# A Nanobody on the Loop Surface of a DUF1508 Protein

The surface covered by this nanobody, on a bacterial DUF1508 domain-containing protein, was built mainly from loops. One loop displayed isoleucine, phenylalanine and tryptophan side chains among exposed backbone groups, with a histidine from another loop alongside. All structures and outcomes here were computed, and none was confirmed by experiment.

Target: MKYYVNKESDKRGDHEVHKEICFWLPDPNNRIALGECANAHEAVRKAKEYYSTADGCYHCCPEAHTH

Starting nanobody: QVQLVESGGGLVQAGGSLRLSCAASGRTFSINVVAWFRRAPGKEREFVAAIDWRGGESYYTDSVKGRFTISRDHAKNTVSLQMNSLRPEDTAVYYCAARWESLSTGETRYSWGQGTRVTVSA

Numbering is sequential along each chain. Initially, binder V33, A35, F37, A97, R99 and Y110 surrounded target F23, while binder V33, D52, E57 and Y59 met target I21. Each round altered the best design so far, called the parent sequence.

## 1. V33Y + Y59L

V33Y + Y59L scored far below the starting design. In CDR1, V33 had rested against target I21 and F23, while Y59 in CDR2 hydrogen-bonded to their backbone. The variant could not be placed reliably. Crowding at 33 and leucine's lack of a hydroxyl were both plausible causes.

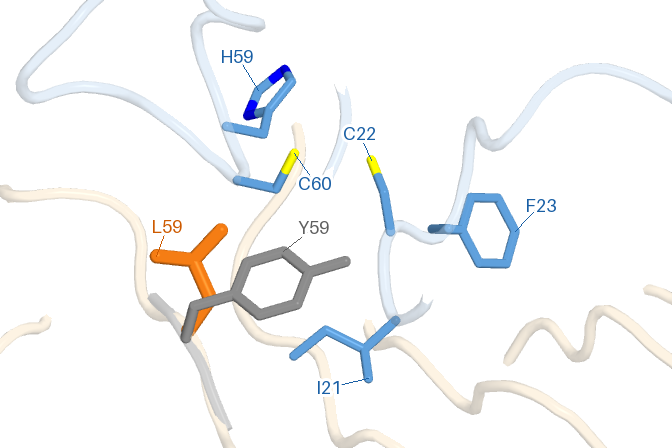
Y59L is overlaid on the parent pose near target I21, F23 and H59, with the old side chain gray, the new orange and target residues blue. These views use one predicted model apiece and draw its polar contacts as dashes; only those that persist from model to model count as bonds in the text.

## 2. A98L + R99F

The CDR3 pair A98L + R99F was computed to be strongly unfavorable. A98 had only grazed target F23, but R99 had lain against F23 and L25 and hydrogen-bonded to the backbone of E20 and C22. No dependable pose emerged, perhaps because phenylalanine could not supply those bonds.

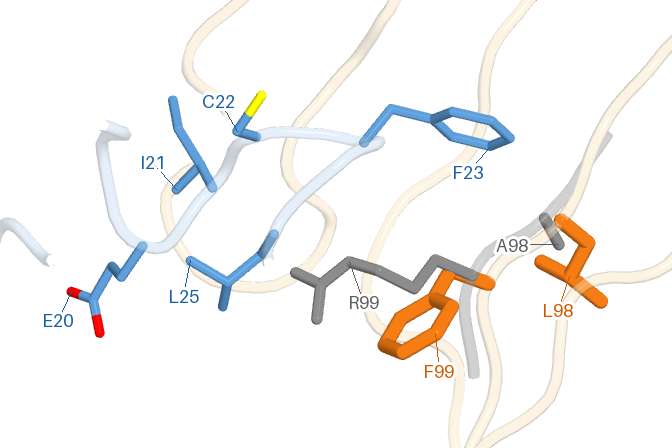
A98L + R99F is superimposed on the parent pose beside target E20, C22, F23 and L25.

## 3. D52Y

With D52Y, the design scored below the parent sequence. Tyrosine preserved this CDR2 position's contact with target I21, but binder E57 lost its salt bridge to target K19. The ring may have disturbed its neighbors while adding nothing useful.

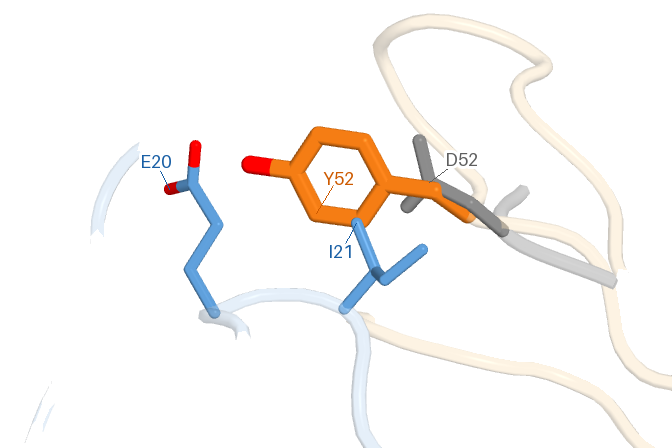
D52Y is shown with target E20 and I21.

## 4. V33A + D52N

V33A + D52N was computed to be unfavorable. The shorter A33 lost target I21 and scarcely reached F23, whereas N52 still touched I21. Binder R99 gained a bond to the F23 backbone, but Y59 lost its bond to I21 and the E57 salt bridge disappeared. Either change could have loosened the fit.

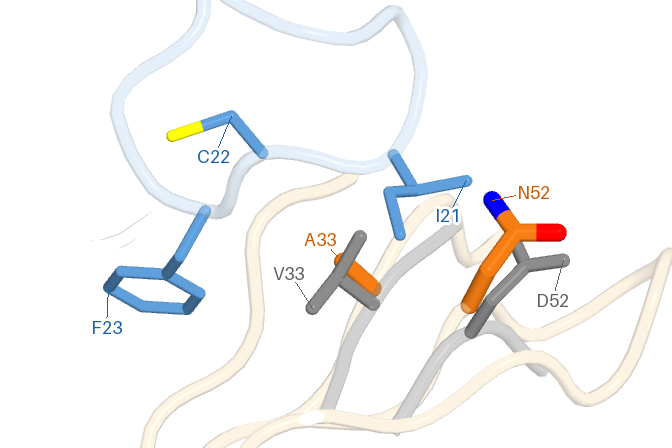
V33A + D52N appears beside target I21, C22 and F23.

## 5. A97Y

A97Y alone scored far below the parent sequence. The methyl group of this CDR3 alanine had sat directly against target F23, and tyrosine left the binding arrangement uncertain. Its ring probably claimed space that F23 needed.

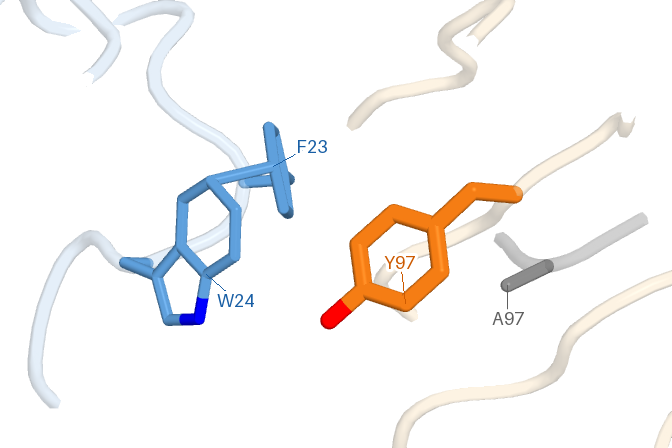
A97Y is drawn with target F23 and W24.

## 6. V33T + E101S

The computed effect of V33T + E101S was unfavorable. Threonine kept target F23 but exchanged packing against I21 for a hydrogen bond to its backbone, while binder Y59 lost its own bond there. Binder R99 gained one to target L25, and CDR3 position 101 made no lasting contact in either form. Polarity at 33 may have been a poor substitute for nonpolar fit.

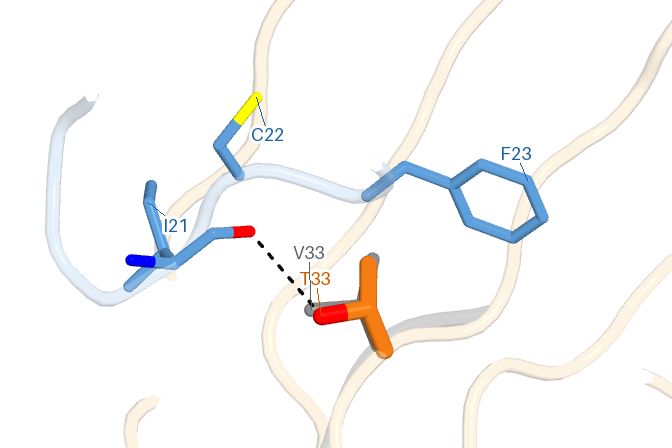
V33T is shown near target I21, C22 and F23.

## 7. E57I + A98Q

E57I + A98Q scored above the parent sequence, and both changes were carried forward. In CDR2, isoleucine gave up the salt bridge to target K19 but stayed against I21. Q98, like alanine, only brushed target F23, and binder R99 gained a bond to the L25 backbone. A hydrophobic partner plausibly suited I21, although neither change was tested alone.

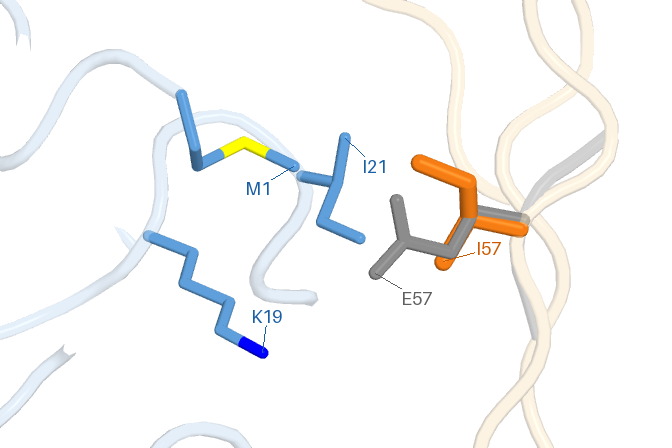
E57I appears with target M1, K19 and I21.

## 8. I31H + Y59S

I31H + Y59S scored far below the new parent sequence. In CDR1, histidine lost the contact that I31 had made with target E20. Serine at 59 hardly reached target I21 and made neither backbone bond, and framework F47 separated from target H59. A hydroxyl apparently needed tyrosine's reach, though the change at 31 may also have mattered.

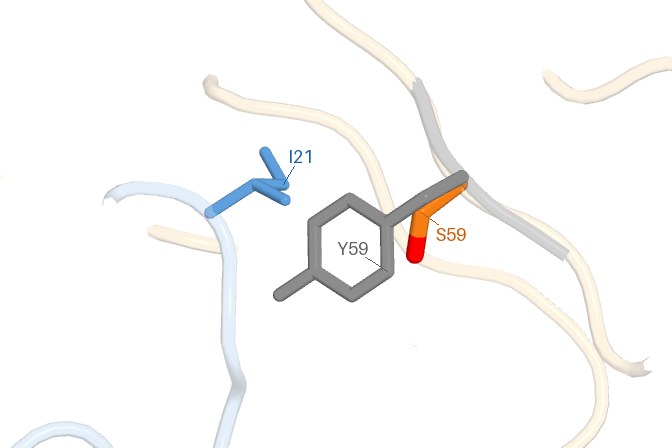
Y59S is shown by target I21, with the old binder laid onto the new pose.

## 9. E107R + Y110M

E107R + Y110M, both in CDR3, scored about level with the parent sequence and was not adopted. Position 107 remained at the fringe of target D27. Methionine lost tyrosine's bond to the target F23 backbone yet still lay against that residue, suggesting that packing was the main role of position 110.

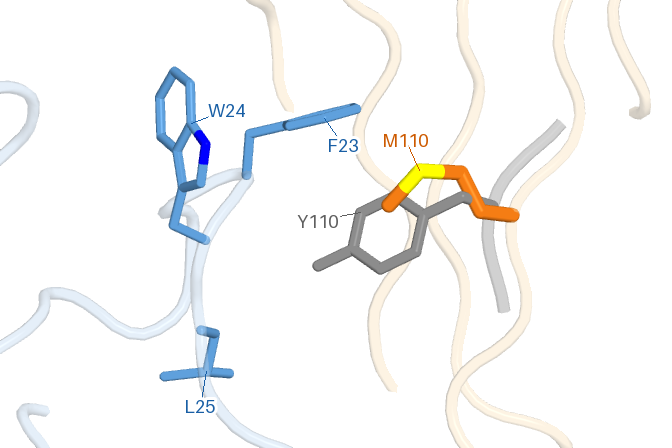
Y110M is drawn beside target F23, W24 and L25.

## 10. I57S + T108R

I57S + T108R was computed to be unfavorable. Serine largely withdrew from target I21. In CDR3, R108 kept its backbone bond to target D27, lost threonine's side-chain bond there, bonded to the L25 backbone and leaned on P26 and D27. Binder R99 shifted a bond from target L25 to C22. The lost hydrophobic cover at 57 may have outweighed the new contacts.

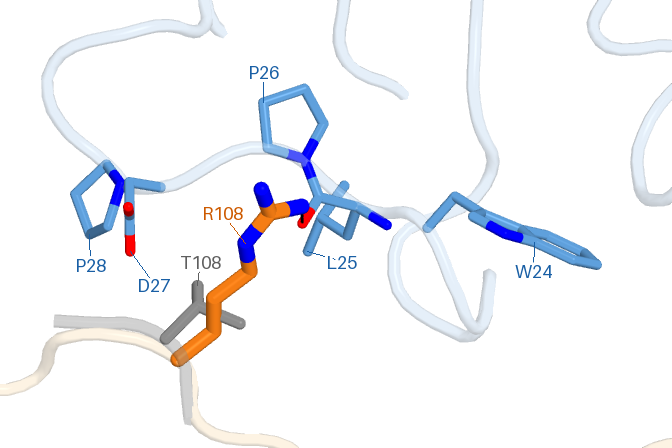
T108R is shown along target W24 through P28.

## 11. V33Y + Q98S

The variant V33Y + Q98S scored far below the parent sequence. V33 had touched both target I21 and F23, while Q98 was peripheral. As in round 1, no trustworthy pose resulted, pointing to excess bulk at 33 without isolating it.

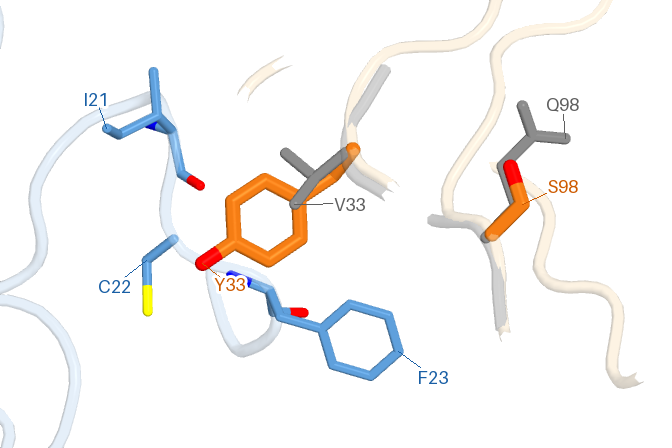
V33Y + Q98S is overlaid on the parent pose near target I21, C22 and F23.

## 12. I57L + Y59L

Together, I57L + Y59L were computed to be highly unfavorable. L57 left target I21 for M1 and E20. L59 touched target I21 and C60 but lacked tyrosine's backbone bonds. Binder F47 lost target H59, and binder D52 approached the similarly charged target E20. Without tyrosine's anchoring, CDR2 may have slipped.

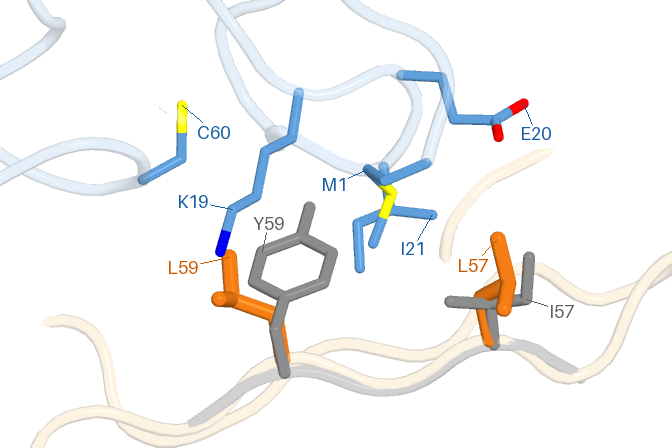
I57L + Y59L appears with target M1, E20, I21 and C60, the old binder laid onto the new pose.

## 13. D52V

D52V scored far below the parent sequence. Valine still met target I21, but binder V33 no longer did, and binder T108 lost its side-chain bond to target D27. Aspartate may have supported the surrounding geometry in a way that a nonpolar group could not.

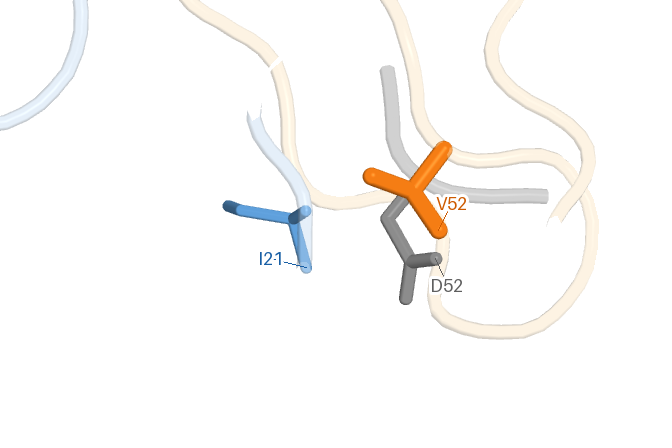
D52V is shown next to target I21.

## 14. D52M

D52M was computed to be strongly unfavorable. Aspartate had adjoined target I21, whereas the methionine variant had no reliable placement, leaving no contacts to explain the result. Aromatic, branched and flexible replacements had now all fallen short of aspartate.

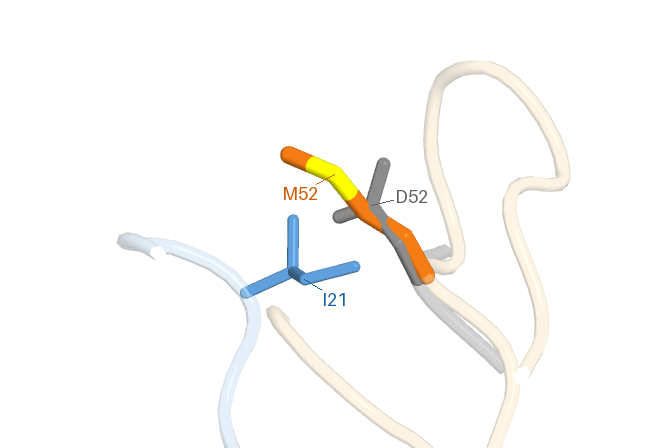
D52M is drawn with target I21.

## 15. T108N

T108N scored above the parent sequence and was carried forward. Asparagine retained the backbone bond to target D27, while its side chain bonded to the L25 backbone instead of D27. Binder R99 traded its L25 bond for bonds to the E20 and C22 backbone and moved away from the positive target R31. Binder E107 settled against D27. By satisfying L25, the amide may have freed R99 for a better position.

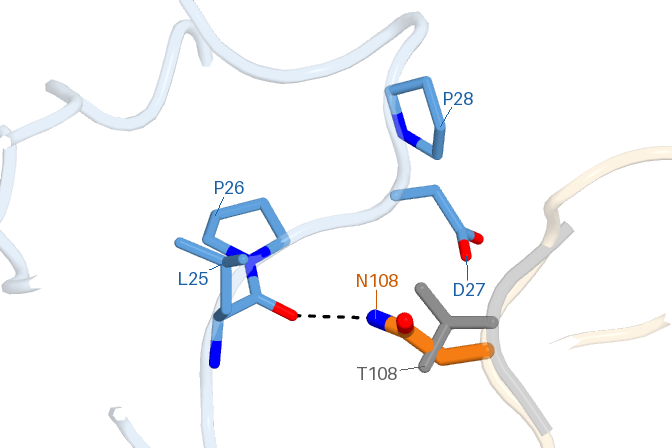
T108N appears alongside target L25, P26, D27 and P28.

## 16. V33S + I57S

V33S + I57S scored far below the updated parent sequence. Both positions lost target I21, although S33 still touched F23, and binder Y59 lost its bond to the I21 backbone. Small polar side chains probably left this hydrophobic residue poorly enclosed.

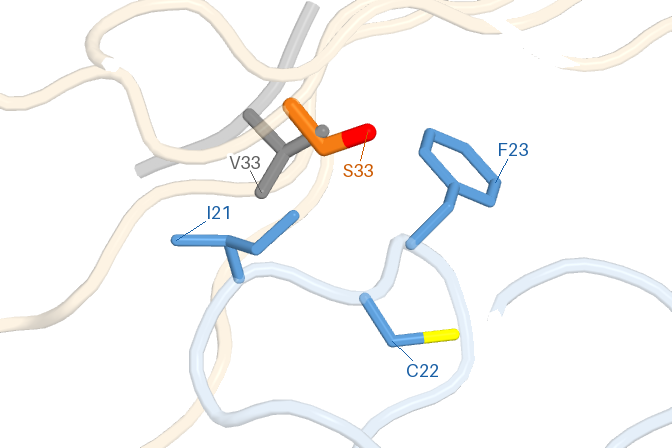
V33S is shown with target I21, C22 and F23.

## 17. E107H + N108Y

The computed effect of E107H + N108Y was highly unfavorable. H107 replaced a like-charge approach to target D27 with a hydrogen bond. Y108 spread across target L25 to D27 and bonded to R31, but gave up the L25 backbone bond. Elsewhere, binder V33 lost target I21, while Y59 and R99 lost bonds to target I21 and E20, respectively. Gains at the rim seemingly came at the center's expense.

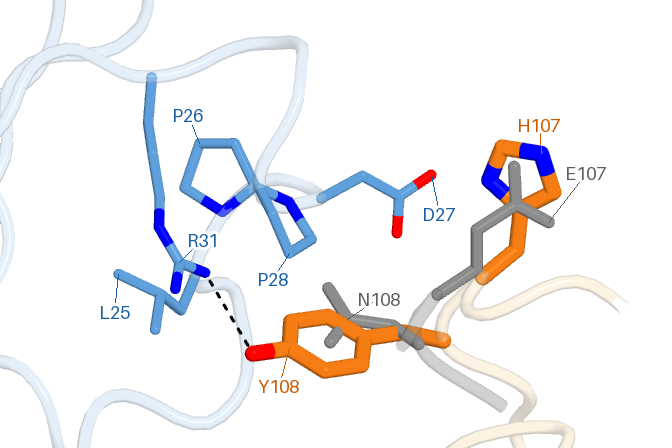
E107H + N108Y is drawn near target L25, P26, D27 and R31.

## 18. Y59L + G106D

Y59L + G106D scored far below the parent sequence. Y59 had bonded to the target backbone and contacted I21, H59 and C60, whereas G106 in CDR3 only skimmed target P28. The pose became uncertain. Losing tyrosine was a likely cause, given earlier rounds, though the new aspartate could have contributed.

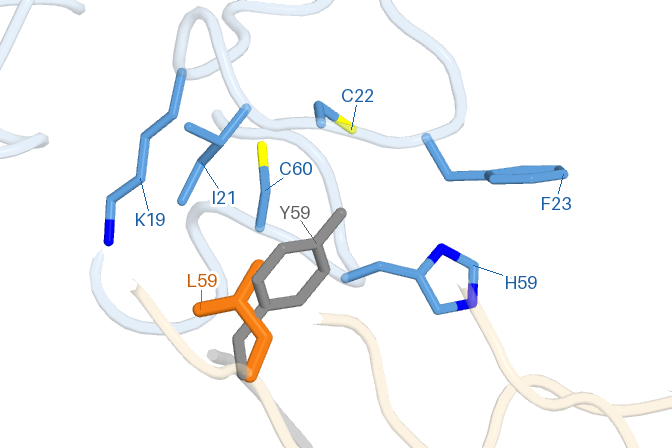
Y59L is superimposed on the parent pose among target I21, F23, H59 and C60.

## The resulting design

The best design carried E57I + A98Q + T108N. It scored far above the starting nanobody, and its interface was predicted with confidence.

Final nanobody: QVQLVESGGGLVQAGGSLRLSCAASGRTFSINVVAWFRRAPGKEREFVAAIDWRGGISYYTDSVKGRFTISRDHAKNTVSLQMNSLRPEDTAVYYCAQRWESLSTGENRYSWGQGTRVTVSA

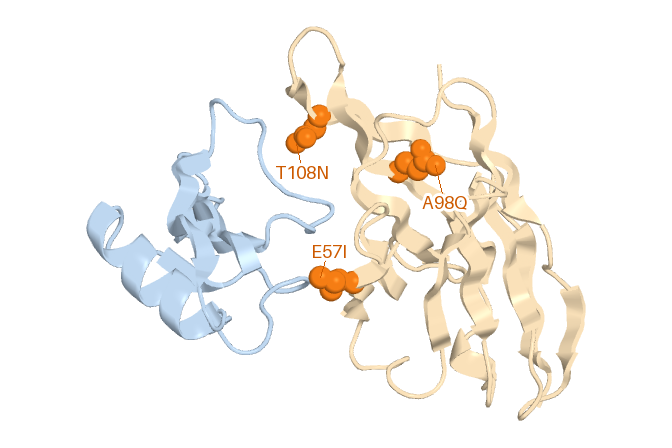
The whole complex shows the target in pale blue, the binder in pale orange and the side chains of E57I + A98Q + T108N as orange spheres.

## What this target wants from a binder

The predictions favored a close enclosure of target F23, with small binder residues at A35 and A97, valine at 33, and aromatic walls from F37, Y110 and W112. Methionine appeared tolerable at 110. Framework F37 and F47 covered target W24, while target I21 was best served by nonpolar V33 and I57, with aspartate retained at 52.

They also favored side chains able to hydrogen-bond to the target loop's backbone: tyrosine at 59, arginine at 99 and asparagine at 108. They argued against bulky rings at 33 or 97, small polar groups at 33 or 57, and replacement of D52, Y59 or R99, although much of that evidence came from paired changes. Extra contacts at the rim were not predicted to compensate for a disturbed fit around target I21.